The starting design was a 71-residue minibinder with two helices, directed against an archaeal signal peptidase I. It had no settled place on the target, so none of its contacts could be trusted. The structures and changes in binding described here all came from computation, not from measurement.

Target sequence: MEVLKGNFNEGNEKHRGWIIGHFIDEKSPFHSKDFEIKWGRYKKGDSKISIGKNLKSETLTIMIHGRLKIIFPEYKKTFILDKEGDYLFFPKNISHSWVAEEDCMIIGIRWPSIPNDQKIV

Starting design: HPLTPEEQQLLDVLQMYQQLYPKQTAYRRQVQAAKDQGDRDPEEAQQEIDDLDARIAHTPEMIQEFKRLLQ

A model of the two together, with the target as the first chain:
Amino acid sequence: MEVLKGNFNEGNEKHRGWIIGHFIDEKSPFHSKDFEIKWGRYKKGDSKISIGKNLKSETLTIMIHGRLKIIFPEYKKTFILDKEGDYLFFPKNISHSWVAEEDCMIIGIRWPSIPNDQKIV
Amino acid sequence: HPLTPEEQQLLDVLQMYQQLYPKQTAYRRQVQAAKDQGDRDPEEAQQEIDDLDARIAHTPEMIQEFKRLLQ
């Protein structure tokens, strides 16, 4: 197993910002069924196209910079992440959406990494 | 006249549905056009349209409900 150096701003468009998870080639050190990680770069005005739900996985979103509004319509709550280190954890089976109110960089983590775990609501 | 935190939460949900609705209807038109033009498998396209129609019918009900909650 080799030490690897790289830059996730380059060459990671194949999985729409998801850089670790079950969907990565099994021979890669970035393949995992235990968790998946998103390198999430958003432009101001970007939003989730649909209301989504993770059937079995849990989610942690970590703010690096920018301003991201996360919306839970069934819960009737919203949360703003806008300071470095702000985080939001949410459990499985909860409907959610988001809007980038400024250009953002976030790290998203879901566990476990399960094929076909996302449902559009 | 600033909103209370609770009122701001409700407004955020209302705005989410208001922004979602035109995206849903625009996407439905795109899928219908692709089906009509033969650019997608007709059975797969029709299933997506049916799913979208259920969501599209739900969205204005939610918009109306959240407007009522903010009165």
């Amino acid at each position: 197993m080799e030490v690897l150096k790289g830059n996730f701003n380059e060459g990671n468009e194949k999985h729409r910002g998801w850089i670790i998870g079950h969907f990565i080639d099994e021979k890669s050190p970035f393949h995992s069924k235990d968790f998946e990680i998103k390198w999430g770069r958003y432009k101001k005005g970007d939003s989730k196209i649909s209301i989504g739900k993770n059937l079995k996985s849990e989610t942690l979103t970590i703010m690096i910079h920018g301003r991201l509004k996360i919306i839970f319509p069934e819960y009737k709550k919203t949360f703003i992440l806008d300071k470095e280190g702000d985080y939001l954890f949410f459990p499985k089976n909860i409907s959610h959406s988001w809007v980038a109110e400024e250009d953002c960089m976030i790290i998203g983590i879901r566990w476990p990494s399960i094929p076909n775990d996302q449902k559009i609501v | 006249h600033p909103l209370t935190p609770e009122e701001q939460q409700l407004l955020d949900v209302l705005q989410m549905y208001q922004q979602l609705y035109p995206k849903q209807t625009a996407y439905r038109r795109q899928v219908q056009a692709a089906k009509d033009q033969g650019d997608r498998d007709p059975e797969e396209a029709q299933q997506e349209i049916d799913d979208l129609d259920a969501r599209i019918a739900h969205t204005p009900e939610m918009i109306q409900e959240f407007k009522r909650l903010l009165q």

Each mutant was built on the current lead, the best design up to that point, and compared with it. At first this was the starting design.

The first mutant combined Asp12 to Gln in the binder's first helix with Arg55 to Trp in its second. Neither original residue had a known partner. Binding to the target was examined, and the predicted result was a loss relative to the current lead. The mutant remained unplaced, and the effects of the two swaps could not be separated.

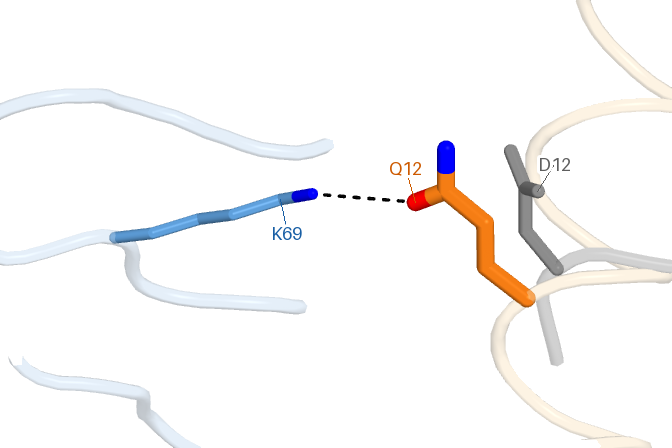
Asp12 to Gln near target Lys69, with the old binder laid onto the new pose, the old side chain in gray, the new one in orange and target residues in blue. Here and below, any dashes link polar atoms that lie close in one sampled model; the text counts only contacts that most of the models share.

Val13 to Thr changed a first-helix residue with no established contacts. Applied to the current lead, the swap was predicted to disfavor binding, and the pose stayed uncertain. Threonine resembles valine in shape but has a hydroxyl in place of a methyl, so the loss may have reflected a need for nonpolar character here.

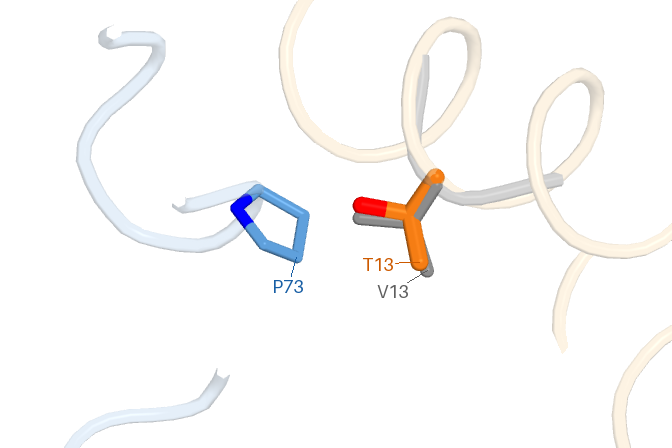
Val13 to Thr near target Pro73, with the old binder laid onto the new pose.

Gln9 to Thr, in the first helix, was paired with Phe66 to Asp, in the second. What the original residues touched was unknown. With these swaps, the predictions suggested, the binder might well bind less avidly. No dependable pose emerged. Trading an aromatic ring for a charge is a drastic change, but either swap could have been responsible.

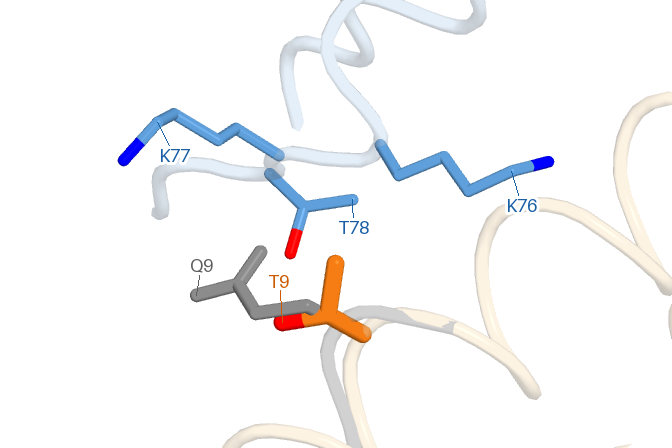
Gln9 to Thr beside target Lys76, Lys77 and Thr78.

Lys23 to Arg and Leu69 to Ile altered one residue in each binder helix, neither with an assigned partner. Put simply, the pair made the modelled binder stick less tightly. The swaps conserved charge and hydrophobicity, respectively, and without a trustworthy pose there were no contacts to explain the loss.

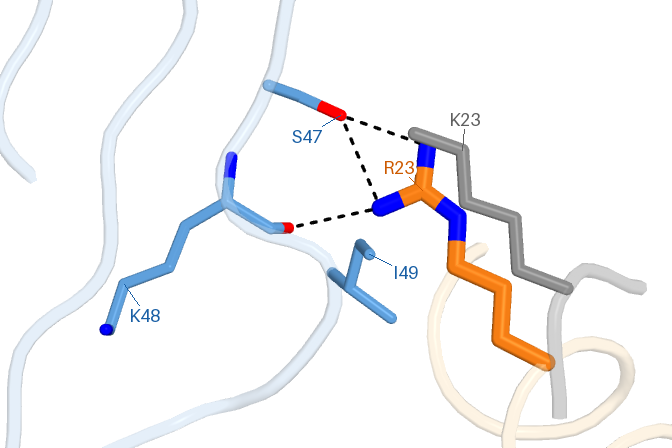
Lys23 to Arg beside target Ser47, Lys48 and Ile49.

Leu20 to Trp enlarged a first-helix side chain whose surroundings were undefined. When binding was computed for this mutant, the result was a loss against the current lead. Its placement was still unresolved, so a poor fit for the bulky indole ring was only a possibility.

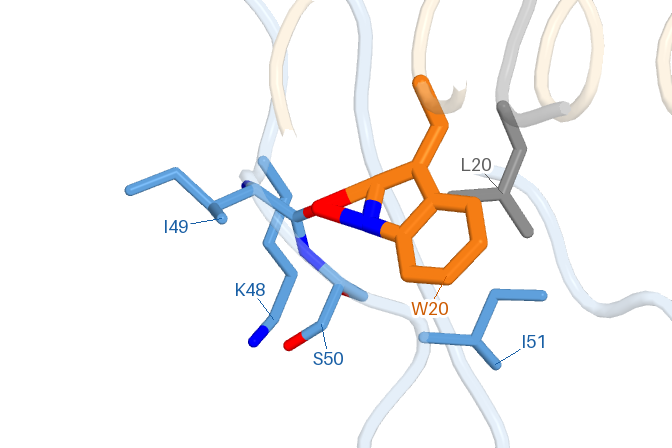
Leu20 to Trp beside target Lys48, Ile49, Ser50 and Ile51.

Tyr17 to Leu removed an aromatic ring, also without known contacts, from the same helix. The swap disfavored predicted binding, and the binder again found no definite position. Leucine has less reach and no flat face, either of which might have mattered.

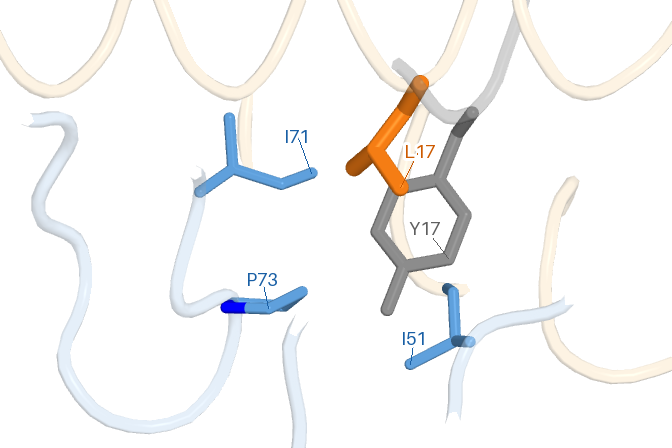
Tyr17 to Leu beside target Ile51, Ile71 and Pro73.

Asp12 to Thr changed only the first-helix aspartate, still without an identified partner. With threonine there, the binder was expected to bind less avidly. The pose remained doubtful. The swap removed a negative charge and added a β-branched residue, which helices tend to accommodate poorly.

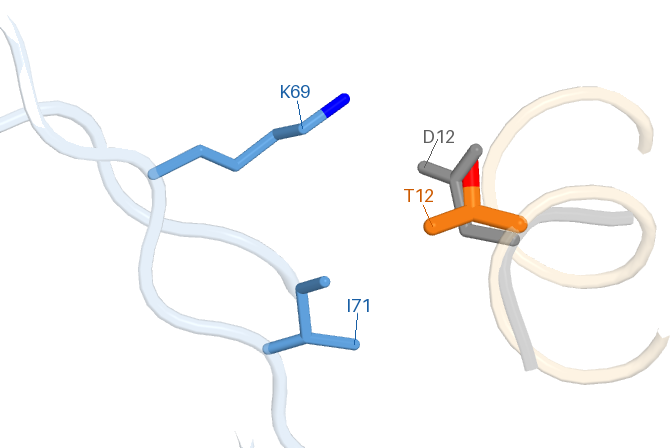
Asp12 to Thr near target Lys69 and Ile71, with the old binder laid onto the new pose.

Asp12 to Ala cut the same unassigned side chain back to a methyl group. In short, the binder was predicted to stick less tightly, and it gained no reliable pose. Because alanine suits helices well, the loss of the carboxylate was a likelier common explanation for the results at this position than damage to the helix.

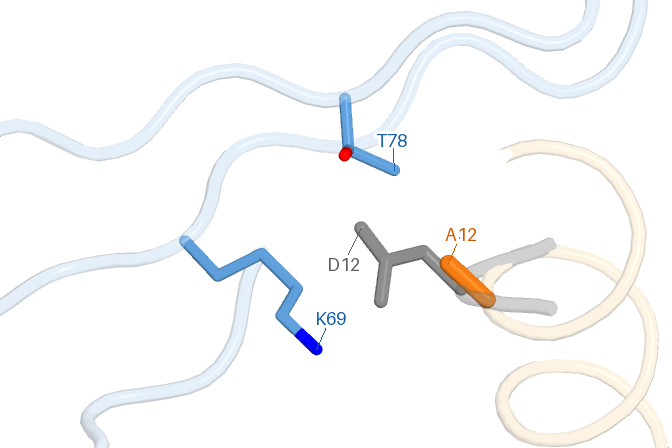
Asp12 to Ala beside target Lys69 and Thr78.

Val13 to Ile added one carbon to the first-helix valine, which had no established contacts. Binding was examined, and the predicted result was a gain over the current lead. The binder now took up a credible pose, with Ile13 resting against target Pro73, in a helical segment, and Lys76, in a strand. The longer hydrocarbon probably reached nonpolar surface that valine and threonine covered poorly. This mutant became the current lead.

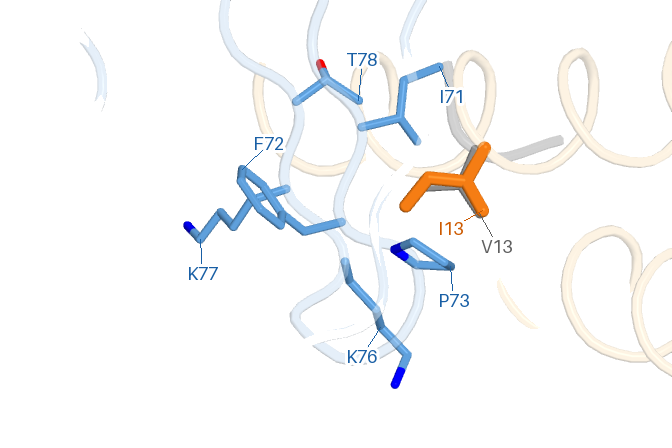
Val13 to Ile among target Ile71, Phe72, Pro73, Lys76, Lys77 and Thr78.

Met16 to Phe lay one helical turn along, where the methionine touched target Ile51, Ile71 and Pro73. Applied to the current lead, the swap favored binding in the calculations. Phe16 kept both isoleucines and exchanged Pro73 for Ser97. Elsewhere, binder Ile13 reached target Thr78, and binder Lys23 formed a hydrogen bond to the backbone of target Gly45. Binder Leu20 shifted from target Ile51 to Ile49, while binder Asp12 lost its packing against target Lys69. A rigid ring plausibly filled this hydrophobic patch better than flexible methionine and adjusted the seating of the helix. The swap was carried forward.

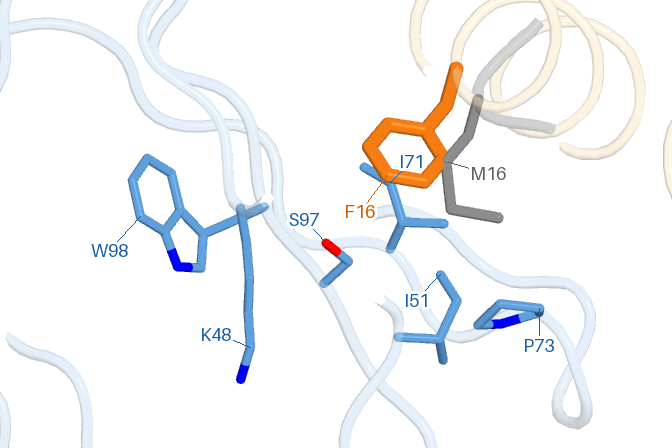
Met16 to Phe among target Lys48, Ile51, Ile71, Pro73, Ser97 and Trp98.

Leu10 to Phe changed a first-helix residue that leaned on target Lys76. With this swap, the modelled binder appeared to bind less avidly. Phe10 still met Lys76, and binder Phe16 gained target Val99. However, binder Phe66 moved from target Pro73 to Lys76, and binder Gln24 lost its hydrogen bond to the backbone of target Ile49. The ring seemed to disturb the wider fit without finding a new partner of its own.

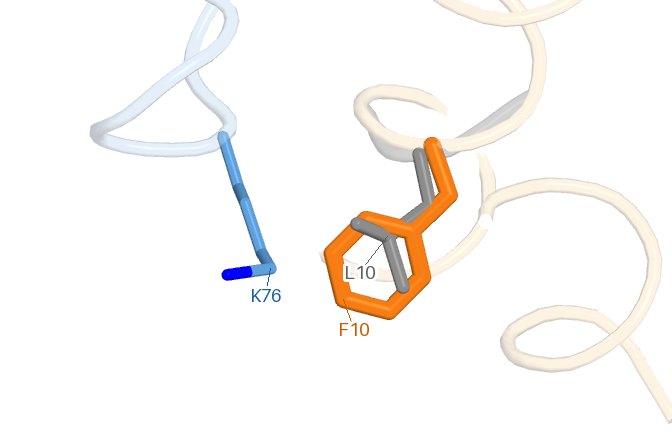
Leu10 to Phe beside target Lys76.

Asp12 to Ala was next combined with Ile13 to His. The aspartate had formed a salt bridge with target Lys69 and both touched and hydrogen-bonded to Thr78. The isoleucine had nestled among target Ile71, Pro73, Lys76 and Thr78. Put simply, the pair was predicted to make the binder stick far less tightly. The defined pose vanished. Removing a charge pair and placing a polar ring in a largely nonpolar site could both have contributed, in unknown shares.

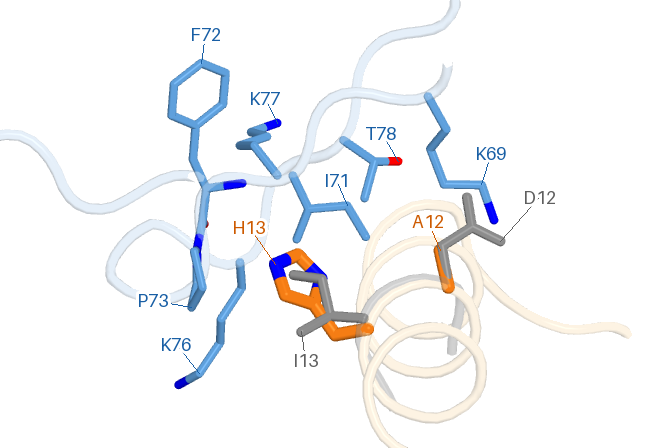
Ile13 to His and Asp12 to Ala, with target Lys69, Ile71, Pro73, Lys76 and Thr78 among the residues drawn.

Leu20 to Phe replaced a first-helix side chain that lay against Ile49 in a target loop. The computed result for binding was a loss relative to the current lead. Phe20 spread across target Ile49, Ser50 and Ile51, but binder Gln24 lost its backbone hydrogen bond to Ile49, and binder Tyr27 lost touch with the same residue. As tryptophan had also fared worse, large rings here probably hindered the rest of the helix from settling against the loop.

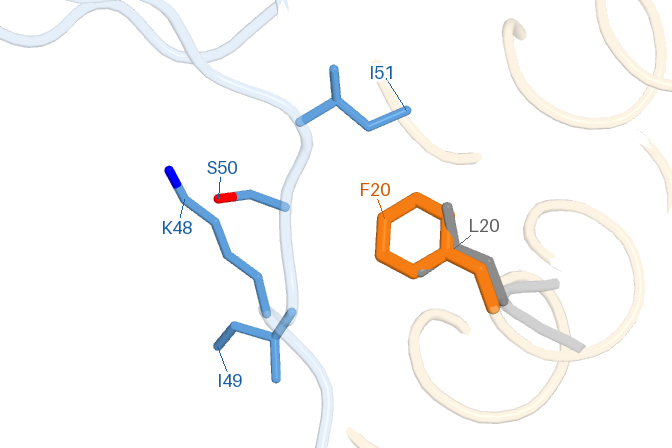
Leu20 to Phe beside target Lys48, Ile49, Ser50 and Ile51.

Tyr17 to Ile replaced a ring that now spanned target Ile51 and Pro73. Applied to the current lead, it was expected to disfavor binding. Ile17 only grazed Ile51. Binder Phe16 traded target Ile51 for Val99, binder Leu20 gained target Ser50 and Ile51, and binder Asp12 lost its hydrogen bond to target Thr78. Together with the leucine result, this suggested that shorter aliphatic side chains could not cover the span of tyrosine.

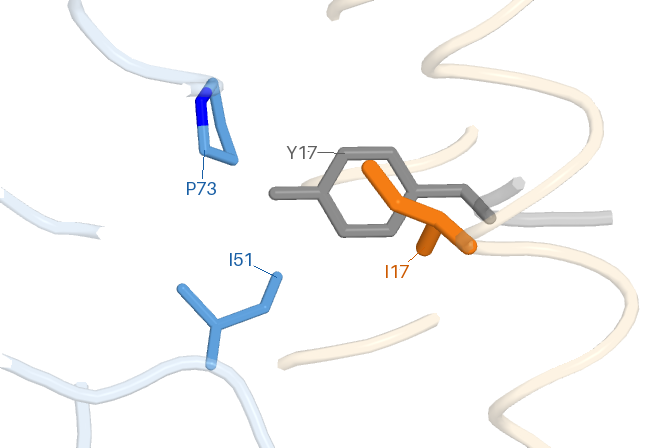
Tyr17 to Ile beside target Ile51 and Pro73.

Lys23 to Gln changed a first-helix residue that hydrogen-bonded to Ser47 and to the backbone of Gly45 in the target loop. With glutamine, the binder might well bind less avidly, according to the prediction. Gln23 rested on target Ile49 and made neither bond. Lysine's length and terminal amino group apparently suited these loop oxygens. Arginine had not helped either, although it was tried alongside another swap in an unplaced binder.

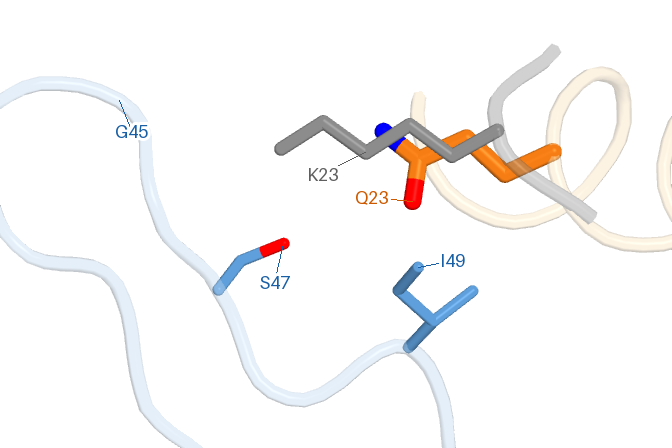
Lys23 to Gln beside target Gly45, Ser47 and Ile49.

Arg55 to Gln was a second-helix swap, at a residue that touched target Ile120 and hydrogen-bonded to its backbone. In plain terms, it made the modelled binder stick more tightly. Gln55 lay against target Ser50 and Ile120 and bonded to the backbones of Ile51 and Val121, while binder Phe16 gained target Val99. A compact amide, able both to donate and to accept hydrogen bonds, may have fitted better between the loop and the end of the target chain. This mutant became the current lead.

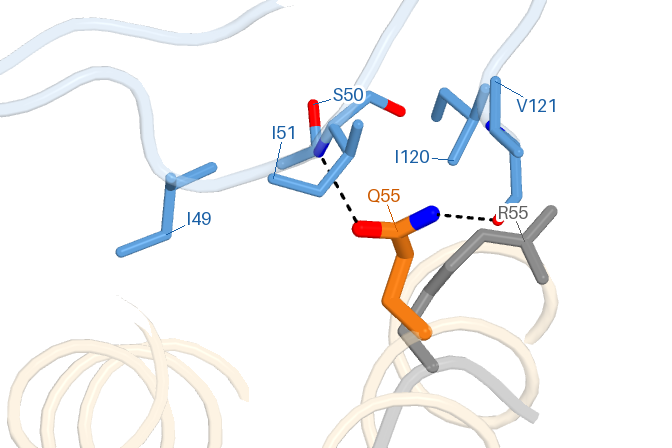
Arg55 to Gln among target Ile49, Ser50, Ile51, Ile120 and Val121.

Gln9 to Asp came together with Leu20 to Ile. The glutamine had touched target Lys77 and hydrogen-bonded to the side chain and backbone of Thr78, and the leucine had rested on target Ile49. Binding was examined, and the predicted result was a gain. Asp9 gave up the backbone bond but kept the other contacts and added a salt bridge to Lys77, while Ile20 stayed on Ile49. Binder Asp12, Ile13 and Lys23 showed packing gains with target Lys69, Pro73 and Ile49, respectively, and binder Gln55 left target Ser50. The new charge pair was an attractive explanation, but neither swap was tested alone. Both were carried forward.

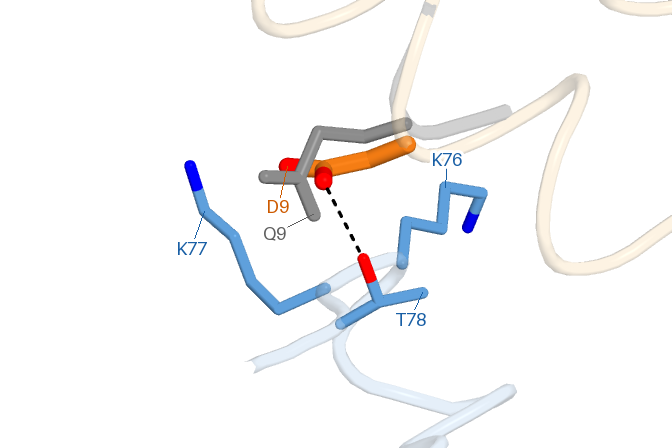
Gln9 to Asp beside target Lys76, Lys77 and Thr78.

Ile13 to Asn was paired with Leu52 to Ala. The isoleucine sat among target Ile71, Pro73, Lys76 and Thr78, whereas the second-helix leucine had no lasting contact with the target. Applied together, the swaps disfavored predicted binding. Asn13 retained only Ile71 and added a hydrogen bond to the backbone of target Lys77, and Ala52 made no steady contact. Binder Gln55 touched target Ser50 again and showed its backbone bonds to Ile51 and Val121. These polar gains probably failed to repay the lost nonpolar packing, although removing Leu52 might also have loosened the binder's fold.

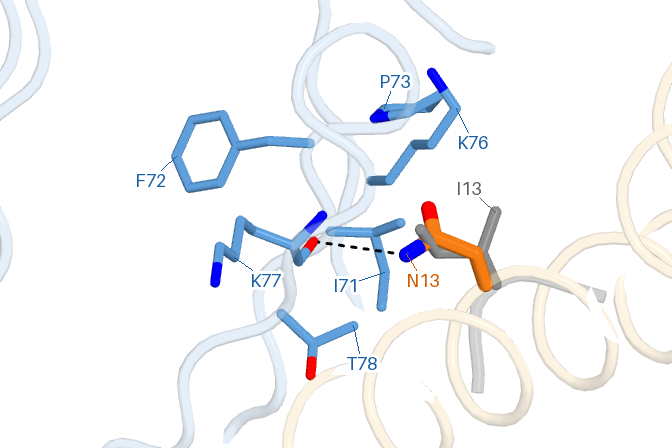
Ile13 to Asn among target Ile71, Phe72, Pro73, Lys76, Lys77 and Thr78.

Asp9 to His was combined with Ile13 to Tyr. The aspartate had held target Lys77 through packing and a salt bridge, and Thr78 through a hydrogen bond. The isoleucine had occupied its site beside target Ile71, Pro73, Lys76 and Thr78. With these swaps, the binder was expected to bind far less avidly. It could no longer be placed reliably. Loss of the negative charge, crowding by tyrosine, or both could have accounted for this.

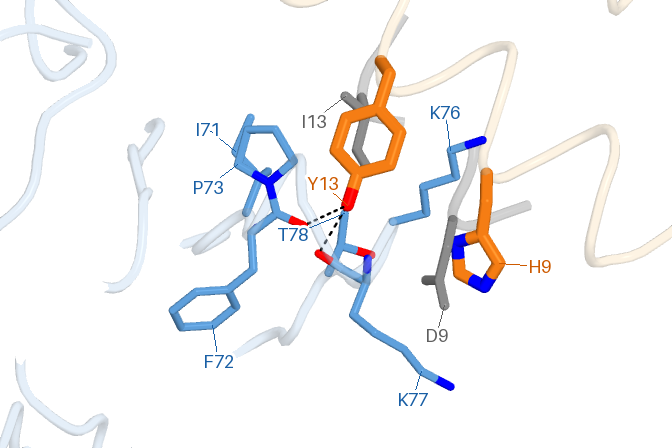
Ile13 to Tyr and Asp9 to His, with target Ile71, Phe72, Pro73, Lys76, Lys77 and Thr78.

The best design overall therefore carried Gln9 to Asp, Val13 to Ile, Met16 to Phe, Leu20 to Ile and Arg55 to Gln. Its predicted binding was far better than that of the starting design, and its modelled interface was well defined.

Best design: HPLTPEEQDLLDILQFYQQIYPKQTAYRRQVQAAKDQGDRDPEEAQQEIDDLDAQIAHTPEMIQEFKRLLQ

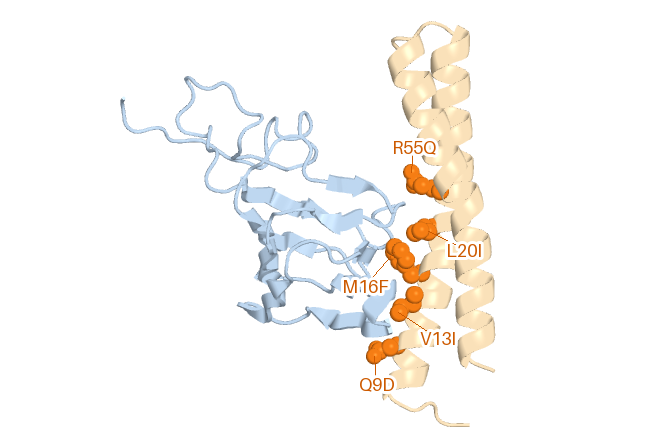
The whole final complex, with the target in pale blue, the binder in pale orange and the side chains that differ from the start as orange spheres.

For this target, the predictions favored a hydrophobic stripe along the binder's first helix. Position 13 called for isoleucine against target Ile71, Pro73, Lys76 and Thr78. Position 16 suited phenylalanine against target Ile51, Ile71, Ser97 and Val99, and position 17 suited tyrosine spanning target Ile51 and Pro73. Medium-sized aliphatic residues served at positions 10 and 20, beside target Lys76 and Ile49, respectively.

Polar contacts flanked this stripe. At one end, the favored design placed aspartates at positions 9 and 12 opposite target Lys77 and Lys69, both also bonding to Thr78. At the other, binder Lys23 bonded to target Gly45 and Ser47, while binder Gln24 and Tyr27 held target Ile49. In the second helix, glutamine was preferred to arginine at position 55, beside target Ile120, and binder Phe66 and Leu69 covered target Pro73 and Lys76.

The predictions argued against aromatic rings at binder positions 10 and 20, shorter aliphatic residues at 17, and giving up Asp12 or Lys23. Above all, they favored keeping polar or bulky side chains out of position 13, since the two largest losses both put a ring there, although each also removed a neighboring aspartate.